Researcher: The target is a Streptomyces protein containing a molybdenum cofactor oxidoreductase dimerisation domain, and our sequence may cover just one domain. The site combines strands and loops, and the binder is a nanobody.

Target sequence: MASQGLPLLFPRYDVPTDGMKTVPAKNGQRIGLAATGHAGYAPGQLTAAKVSFSYDGGETWHAATTAQQGGRWSATVDHADAAGESVTLRTELADANGTSVVQTVDDAYAVR

Starting nanobody: QVQLVESGGGLVQAGGTLKLSCAASGSTSSIRVMAWYRQAPGKQRELVASIRKTGRTNYADSVKGRFTISKDNAENTLYLRMNSLKPEDTAVYYCKARTQVGYDEREYWGQGTQVTVSS

Predicted complex (target, then binder):
Amino acid sequence: MASQGLPLLFPRYDVPTDGMKTVPAKNGQRIGLAATGHAGYAPGQLTAAKVSFSYDGGETWHAATTAQQGGRWSATVDHADAAGESVTLRTELADANGTSVVQTVDDAYAVR
Amino acid sequence: QVQLVESGGGLVQAGGTLKLSCAASGSTSSIRVMAWYRQAPGKQRELVASIRKTGRTNYADSVKGRFTISKDNAENTLYLRMNSLKPEDTAVYYCKARTQVGYDEREYWGQGTQVTVSS
């Protein structure tokens, strides 16, 4: 008897960084968003995504704009005045099955 | 769960130096960020400085160049070295820790330590 895994989502990020894990200091930087399931759970289609970013380790937050195009989700972050900062990301995702996740990633990338 | 105990506050003359300590105990391996906040009478609590598990720091503009946050991971103790103190630095200083275990985030506060800077 195979058992279904718990309905858990694991966020996946596509950040177009250089070889030093940095992005340019610009507005309009896009980040790809997706999710995978745990131990045999197949996620439903993502129905919601909220992304926030922080330069102070999550003590204060800025909102990113999220969008869905062709079933793919993305977030747009604005870093034009943030050269030299290290970014903490917080991502909230929900799928069509009612499963959701909140994840915070410290030092996800730096801004050059 | 995490307990935080601040110490090192006191009365100091303007231009002086003070070093605050915050001893953390309990599930300290789960701490992601530690920070110092302060609250002057009649004002809202404000962020002074923070330090991430990676060692990266951030400071409020009003304290940059004068205050240094640091952490001793072996002792699980957070520090704030305050140089060139001004009367406007007078406040109760609070230690804060934020933990993360999987997707469960919690924050913990100390009871605070009074810093008074006389002119």

Modeller: The site takes in target strand residues 9–11, 84–86, 88, 90 and 101–104, and loop residues 55–60 and 106–107. Numbering is sequential along each chain, without an antibody scheme. All structures and binding changes here come from computed predictions rather than measurements. Each trial edits the best nanobody so far, the template, and is compared with it.

Researcher: What does Arg32→Lys/Tyr103→Phe do, in CDR1 and CDR3?

Modeller: It is predicted to improve binding, and becomes the template. The starting nanobody has no reliable placement on the target. Now Lys32 forms a salt bridge with target Asp106, and Phe103 rests against target Val101 and Gln103. Charge pairing and a nonpolar ring plausibly suit these spots, but the edits' contributions cannot be separated.

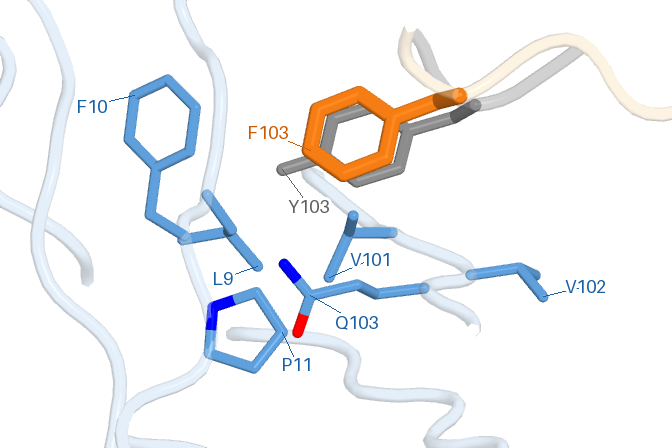
Tyr103→Phe near target Val101 and Gln103, with the old side chain gray, the new one orange and target residues blue. These views use one predicted model apiece and draw its polar contacts as dashes; the text follows the consensus of the predictions, so the two can differ.

Researcher: And Lys32→Arg/Val33→Thr/Glu105→His, in the same loops?

Modeller: Predicted binding is greatly reduced, and the placement becomes uncertain. In the template, Lys32 pairs with target Asp106, Val33 lies against target Gly57 and Glu59, and Glu105 hydrogen-bonds to target Thr104. Any of these could be disturbed, even though arginine keeps the positive charge.

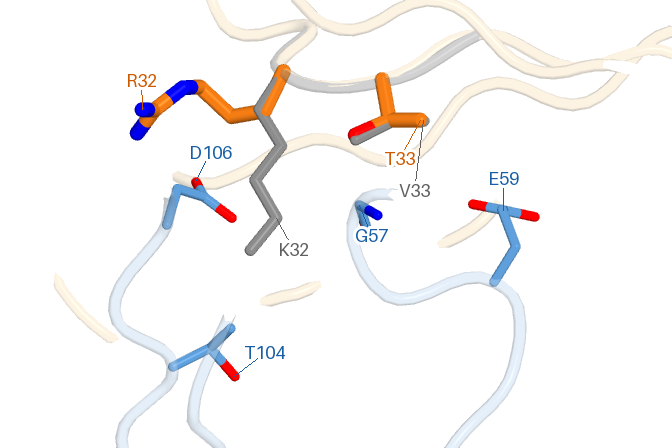
Val33→Thr and Lys32→Arg, overlaid on the template's pose, near target Gly57, Glu59 and Asp106.

Researcher: What about Lys32→Gln/Arg56→Gln/Phe103→Leu, across all three CDRs?

Modeller: The modelled interface deteriorates sharply, leaving no dependable pose. The template's Arg56, in CDR2, hydrogen-bonds to the target's Gly84 backbone, lies along Glu85 and Ser86, and forms a salt bridge with Glu85. Neutral glutamines cannot replace that bridge or the one from Lys32, and leucine offers less packing surface than phenylalanine.

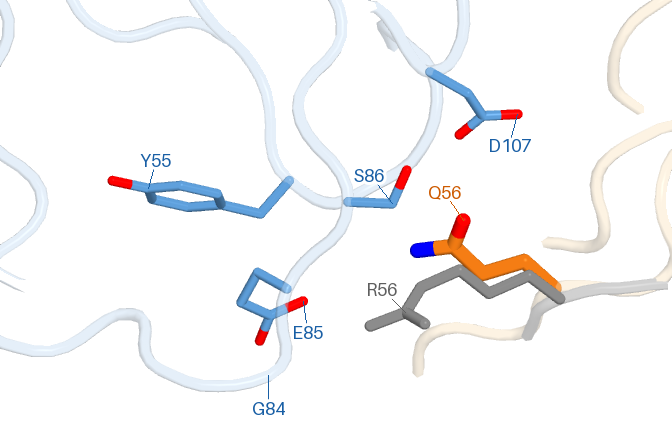
Arg56→Gln, overlaid on the template's pose, near target Gly84, Glu85 and Ser86.

Researcher: How does Arg52→Ser/Thr54→Phe/Arg98→Tyr fare?

Modeller: It is predicted to be strongly deleterious, with no clear docking position. In CDR2, Arg52 normally bonds to the target's backbone at Tyr55 and Ser86, leans on Gly57 and pairs with Asp107, while Thr54 only grazes target Asp107. In CDR3, Arg98 bonds to the target's Gly57 backbone, touches Gly58 and pairs with Glu59. Losing both arginines probably matters more than the added bulk at 54.

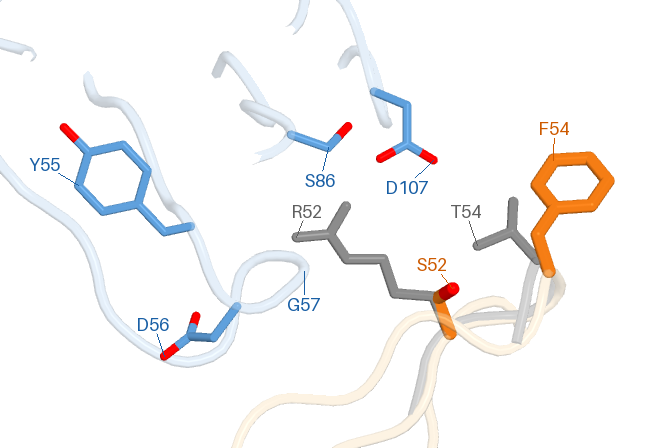
Arg52→Ser and Thr54→Phe, overlaid on the template's pose, near target Tyr55, Ser86 and Asp107.

Researcher: What happens with Asn58→Ser in CDR2?

Modeller: The edit is predicted to be neutral, so the template stays. Like asparagine, serine hydrogen-bonds to the target's Tyr55 backbone and touches Asp56, suggesting that a smaller polar residue suffices. Elsewhere, framework Tyr37 loses its packing against target Glu59, and Phe103 against target Val101 and Gln103, without evident cost.

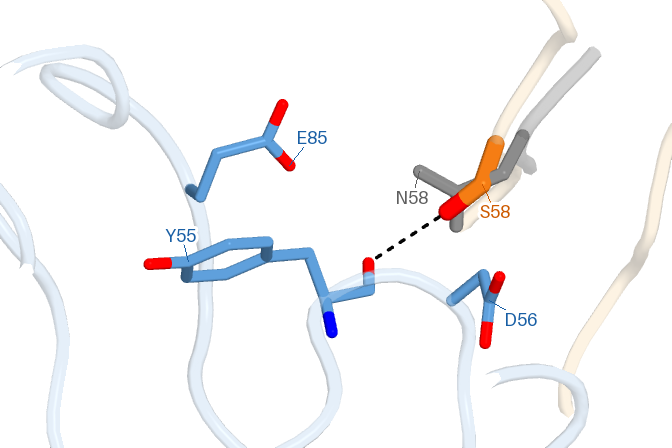
Asn58→Ser beside target Tyr55 and Asp56.

Researcher: And Lys32→Asn/Arg52→Lys?

Modeller: These are predicted to impair binding severely, and the pose is unresolved. Asparagine gives up the charge facing target Asp106. Lysine keeps the charge at 52 but lacks arginine's broad guanidinium group, which can donate hydrogen bonds in several directions. Either loss could be responsible.

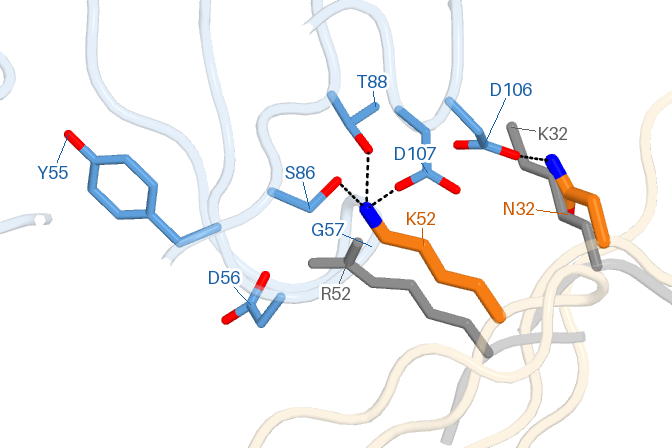
Arg52→Lys and Lys32→Asn near target Tyr55, Ser86, Asp106 and Asp107.

Researcher: What does Arg52→His do by itself?

Modeller: Predicted binding is much reduced, with no trustworthy placement, so changing this residue alone is enough. Histidine is shorter and mostly uncharged. It probably cannot span the target's Tyr55 and Ser86 backbones while pairing with Asp107.

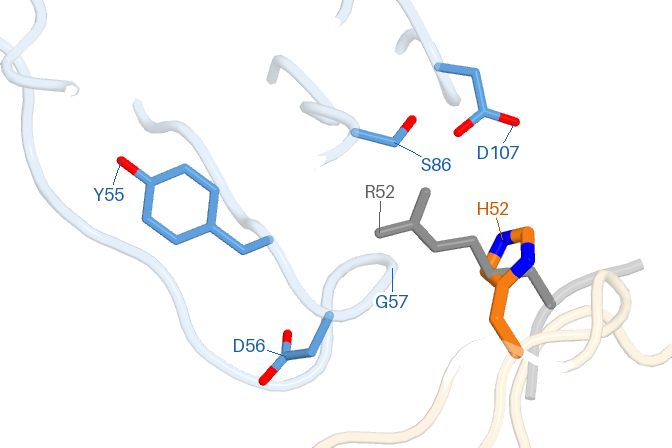
Arg52→His near target Tyr55, Ser86 and Asp107.

Researcher: How about Lys32→Asn/Phe103→His?

Modeller: The modelled interface deteriorates, and the pose is uncertain. The charge that pairs with target Asp106 disappears, and a smaller, polar ring replaces the one against target Val101 and Gln103. Both are plausible costs.

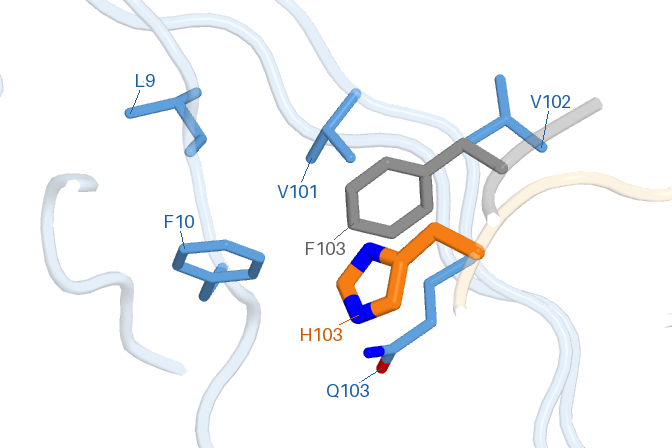
Phe103→His near target Val101 and Gln103.

Researcher: What comes of Arg52→Gly/Arg98→His/Phe103→Met?

Modeller: This trial is predicted to be highly deleterious, and no convincing complex forms. Glycine has no side chain to reach target Asp107, histidine is a poor substitute for arginine against target Glu59, and methionine trades a flat ring for a flexible chain. The loss of Arg52 might suffice.

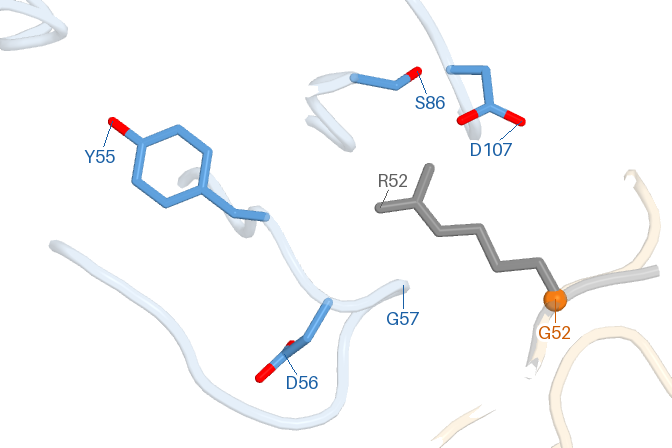
Arg52→Gly, overlaid on the template's pose, near target Tyr55, Ser86 and Asp107.

Researcher: And Val33→Thr alone?

Modeller: It is predicted to impair binding, leaving the placement in doubt. Threonine has nearly valine's shape but swaps a methyl for a hydroxyl. In this template, that polar group may not make up for valine's packing against target Gly57 and Glu59.

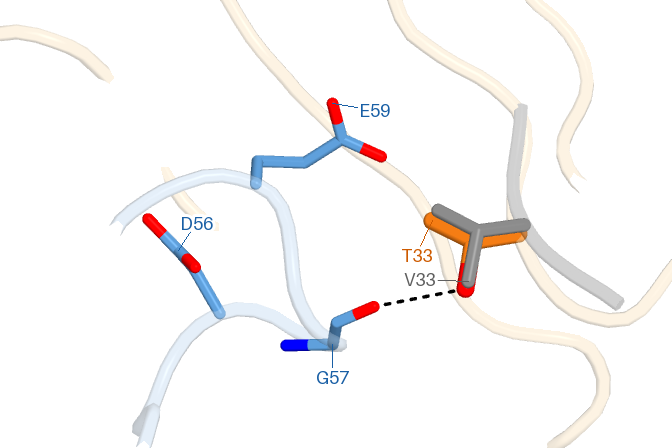
Val33→Thr beside target Gly57 and Glu59.

Researcher: What about Glu107→His in CDR3?

Modeller: The modelled interface improves greatly, and this becomes the template. Neither side chain touches the target consistently, so direct contacts don't explain it. Elsewhere, Arg98 switches its salt bridge from target Glu59 to Asp106 and leaves Gly58. Lys32 loses its bridge to target Asp106, and Arg52 gains packing against target Ser86. Removing a negative charge may favor this acidic site or let CDR3 settle differently.

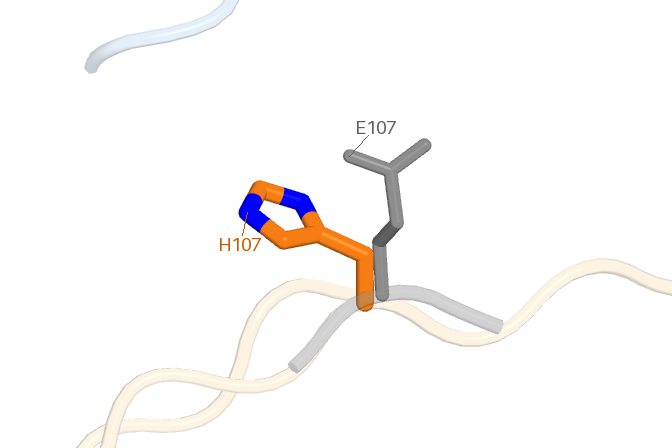
Glu107→His, with no target residue close enough to be drawn.

Researcher: How does Val33→Thr/Asn58→His/Gln100→Leu fare?

Modeller: The combination is predicted to be beneficial, and all three edits enter the template. Thr33 keeps valine's packing and adds a hydrogen bond to the target's Gly57 backbone. His58 still touches target Asp56 but drops the bond to Tyr55. In CDR3, Leu100 packs against target Thr104, which glutamine only brushed. Lys32, Arg98 and Glu105 gain packing against target Asp106, Gly58 and Thr104 respectively, while Arg56 lets go of target Glu85.

Threonine alone was unfavorable in the previous template, so its effect may depend on its surroundings, or the other edits may outweigh it.

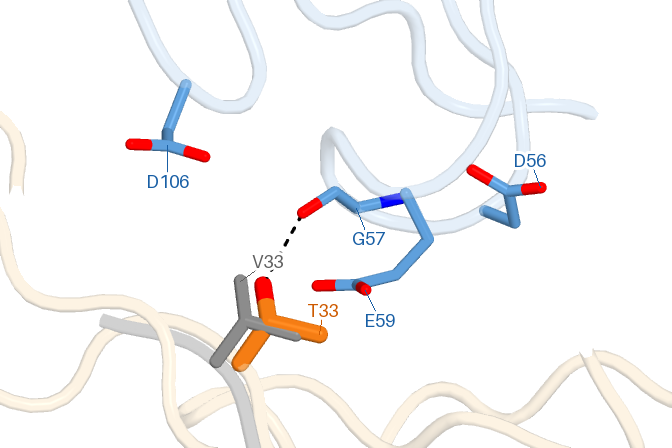
Val33→Thr near target Asp56, Gly57 and Glu59.

Researcher: What does Lys32→Arg/Phe103→His/Glu105→Asn do?

Modeller: Predicted binding is sharply reduced, with no settled pose. In this template, Lys32 rests on target Asp106, and Phe103 covers target Phe10, Pro11, Val101 and Gln103, a largely nonpolar patch that probably suits histidine less. Glu105 bonds to target Thr104 and forms a salt bridge with target Arg90, which asparagine cannot reproduce.

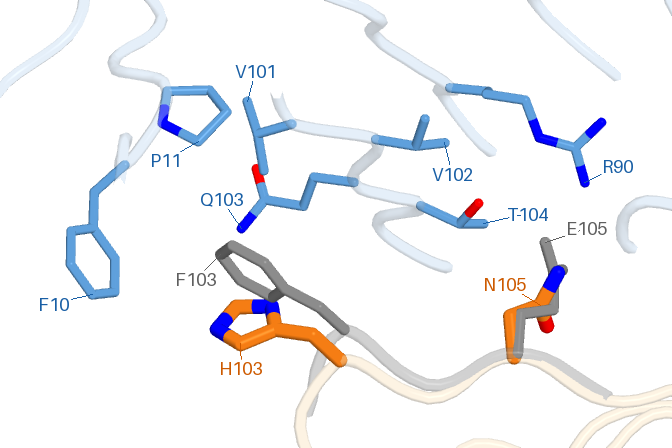
Phe103→His and Glu105→Asn, overlaid on the template's pose, near target Phe10, Pro11, Arg90 and Thr104.

Researcher: And Ser50→Thr/Arg52→Tyr/Glu105→Asn?

Modeller: They are predicted to impair binding heavily, and the docking is unreliable. Ser50, in CDR2, hydrogen-bonds to the target's Asp56 backbone, where threonine's extra methyl might crowd. The other edits remove the charges that pair with target Asp107 and Arg90.

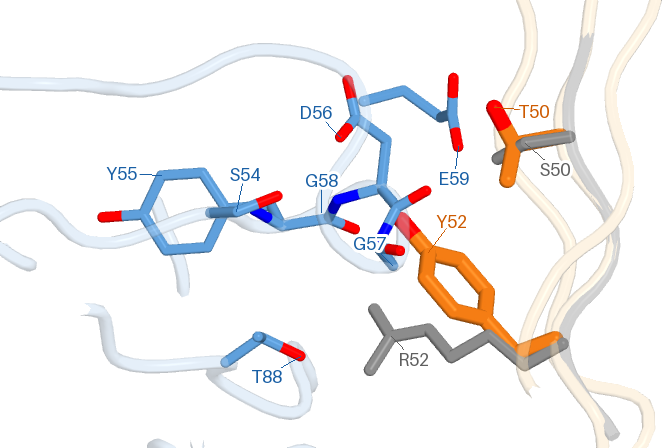
Arg52→Tyr and Ser50→Thr, overlaid on the template's pose, near target Tyr55, Asp56 and Gly57.

Researcher: What about Arg98→Leu/Phe103→Leu, both in CDR3?

Modeller: The modelled interface deteriorates markedly, although a pose survives. Leu98 still touches the target's Gly58 but cannot bond to the Gly57 backbone or pair with Asp106. Leu103 leaves the ring's patch and merely skims target Val102. Leu100 and Arg52 also lose packing against target Thr104 and Ser86 respectively. Lys32 turns its contact with target Asp106 into a salt bridge, and His58 engages target Tyr55, but these apparently do not compensate.

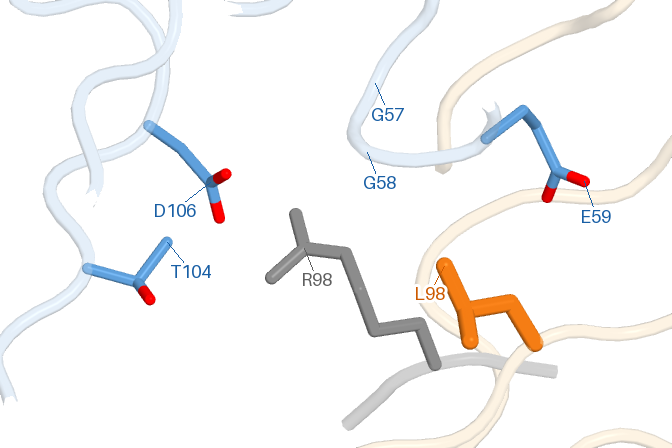
Arg98→Leu near target Gly57, Gly58 and Asp106.

Researcher: How about Ser50→Asp/Arg56→Leu/Arg98→His?

Modeller: This is predicted to be very deleterious, with no credible placement. Aspartate brings negative charge close to target Asp56, where repulsion is plausible. Leucine cannot make Arg56's bond to the target's Gly84 backbone, and histidine probably cannot link target Gly57 and Asp106 as Arg98 does.

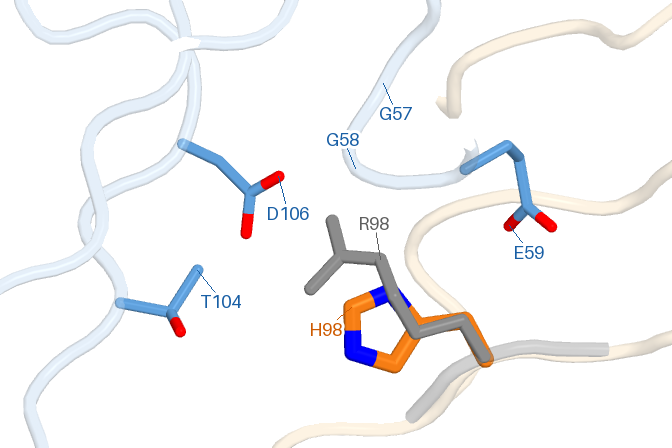
Arg98→His, overlaid on the template's pose, near target Gly57, Gly58 and Asp106.

Researcher: What happens with Lys32→Arg/Arg52→Tyr/Glu105→Asp?

Modeller: Predicted binding is far weaker, and the pose is undefined. Positions 32 and 105 keep their charges but change their reach toward target Asp106 and Arg90. Tyrosine cannot form Arg52's salt bridge with target Asp107, a likely cause that obscures whether the conservative edits are tolerated.

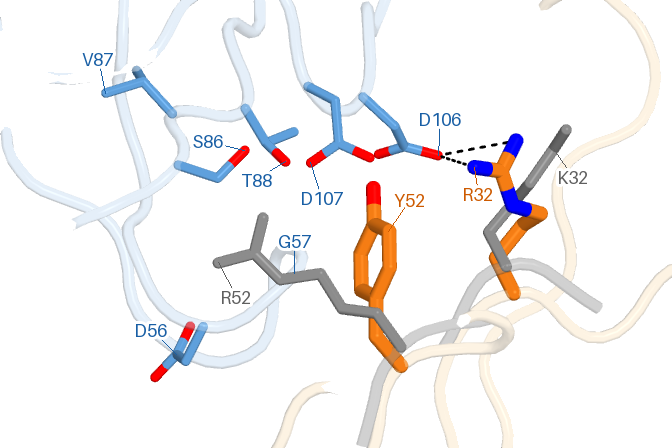
Arg52→Tyr and Lys32→Arg near target Ser86, Asp106 and Asp107.

Researcher: And Thr54→Tyr/Arg56→Ser/His58→Arg, all in CDR2?

Modeller: The modelled interface deteriorates badly, with no firm placement. Tyrosine adds bulk where threonine scarcely meets target Asp107, and serine is probably too short for Arg56's contacts with target Gly84 and Ser86. Arginine at 58 could in principle pair with target Asp56, but any benefit is hidden.

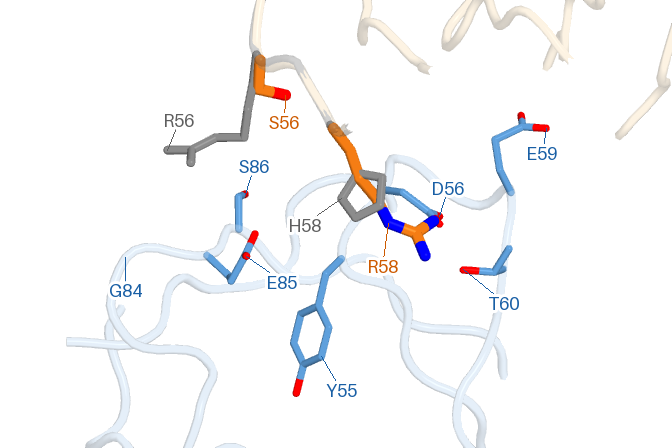
Arg56→Ser and His58→Arg, overlaid on the template's pose, near target Asp56, Gly84 and Ser86.

Researcher: What does Arg98→Gln/Leu100→Phe do?

Modeller: It is predicted to impair binding greatly, and the pose becomes doubtful. Glutamine can donate hydrogen bonds but has no charge for target Asp106. Phenylalanine may also be too bulky where leucine fits against target Thr104.

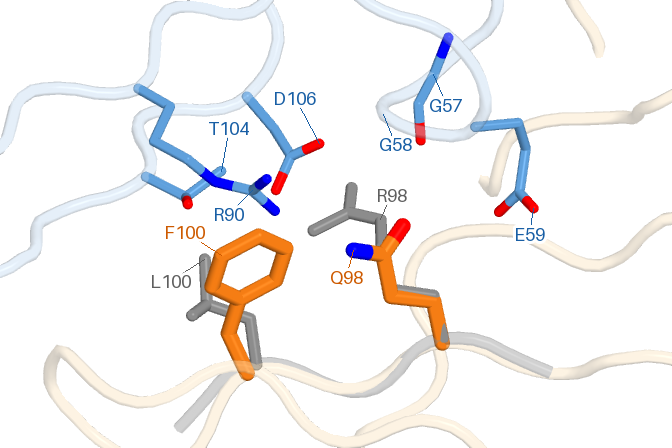
Arg98→Gln and Leu100→Phe, overlaid on the template's pose, near target Gly57, Thr104 and Asp106.

Researcher: Which design comes out best overall?

Modeller: The template carrying Arg32→Lys/Val33→Thr/Asn58→His/Gln100→Leu/Tyr103→Phe/Glu107→His. Its predicted binding is greatly improved over the start, and its interface is modelled with confidence.

Final nanobody: QVQLVESGGGLVQAGGTLKLSCAASGSTSSIKTMAWYRQAPGKQRELVASIRKTGRTHYADSVKGRFTISKDNAENTLYLRMNSLKPEDTAVYYCKARTLVGFDERHYWGQGTQVTVSS

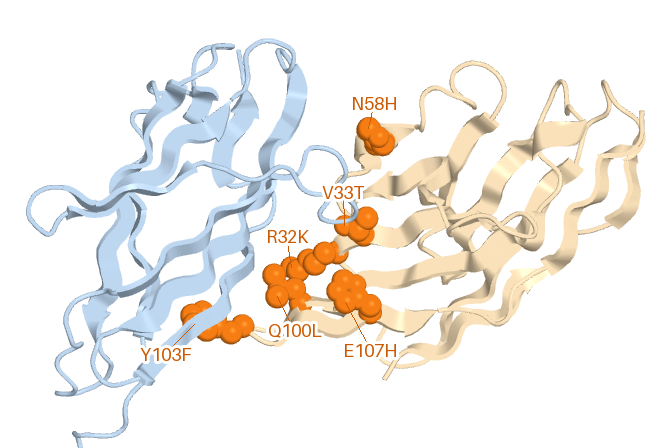
The final complex, with the target pale blue, the nanobody pale orange and side chains that differ from the start as orange spheres.

Researcher: So what does this target want from a binder?

Modeller: The predictions favor long, positive side chains that pair with its aspartates and also hydrogen-bond to its backbone. Arg52, facing target Asp107, has the clearest support. Arg98, facing target Asp106, and Arg56, bonding to target Gly84, also look important, though neither is edited alone. Lys32 adds contact with target Asp106.

Around the target's Tyr55–Glu59 loop, the favored design uses small hydroxyl residues, Ser50 and Thr33, for backbone bonds, although threonine's value appears to depend on context. Binder Tyr37 and Lys96 engage target Glu59, and position 58 accommodates asparagine, serine or histidine in the modelled complexes. Along the strands, the predictions favor a nonpolar ring at binder 103 over target Phe10, Pro11 and Val101, leucine at 100 against target Thr104, and glutamate at 105 opposite target Arg90.

They argue against replacing the interface arginines, shrinking Phe103 or making it polar, and keeping glutamate at binder 107, where histidine is favored even without steady contact with the target.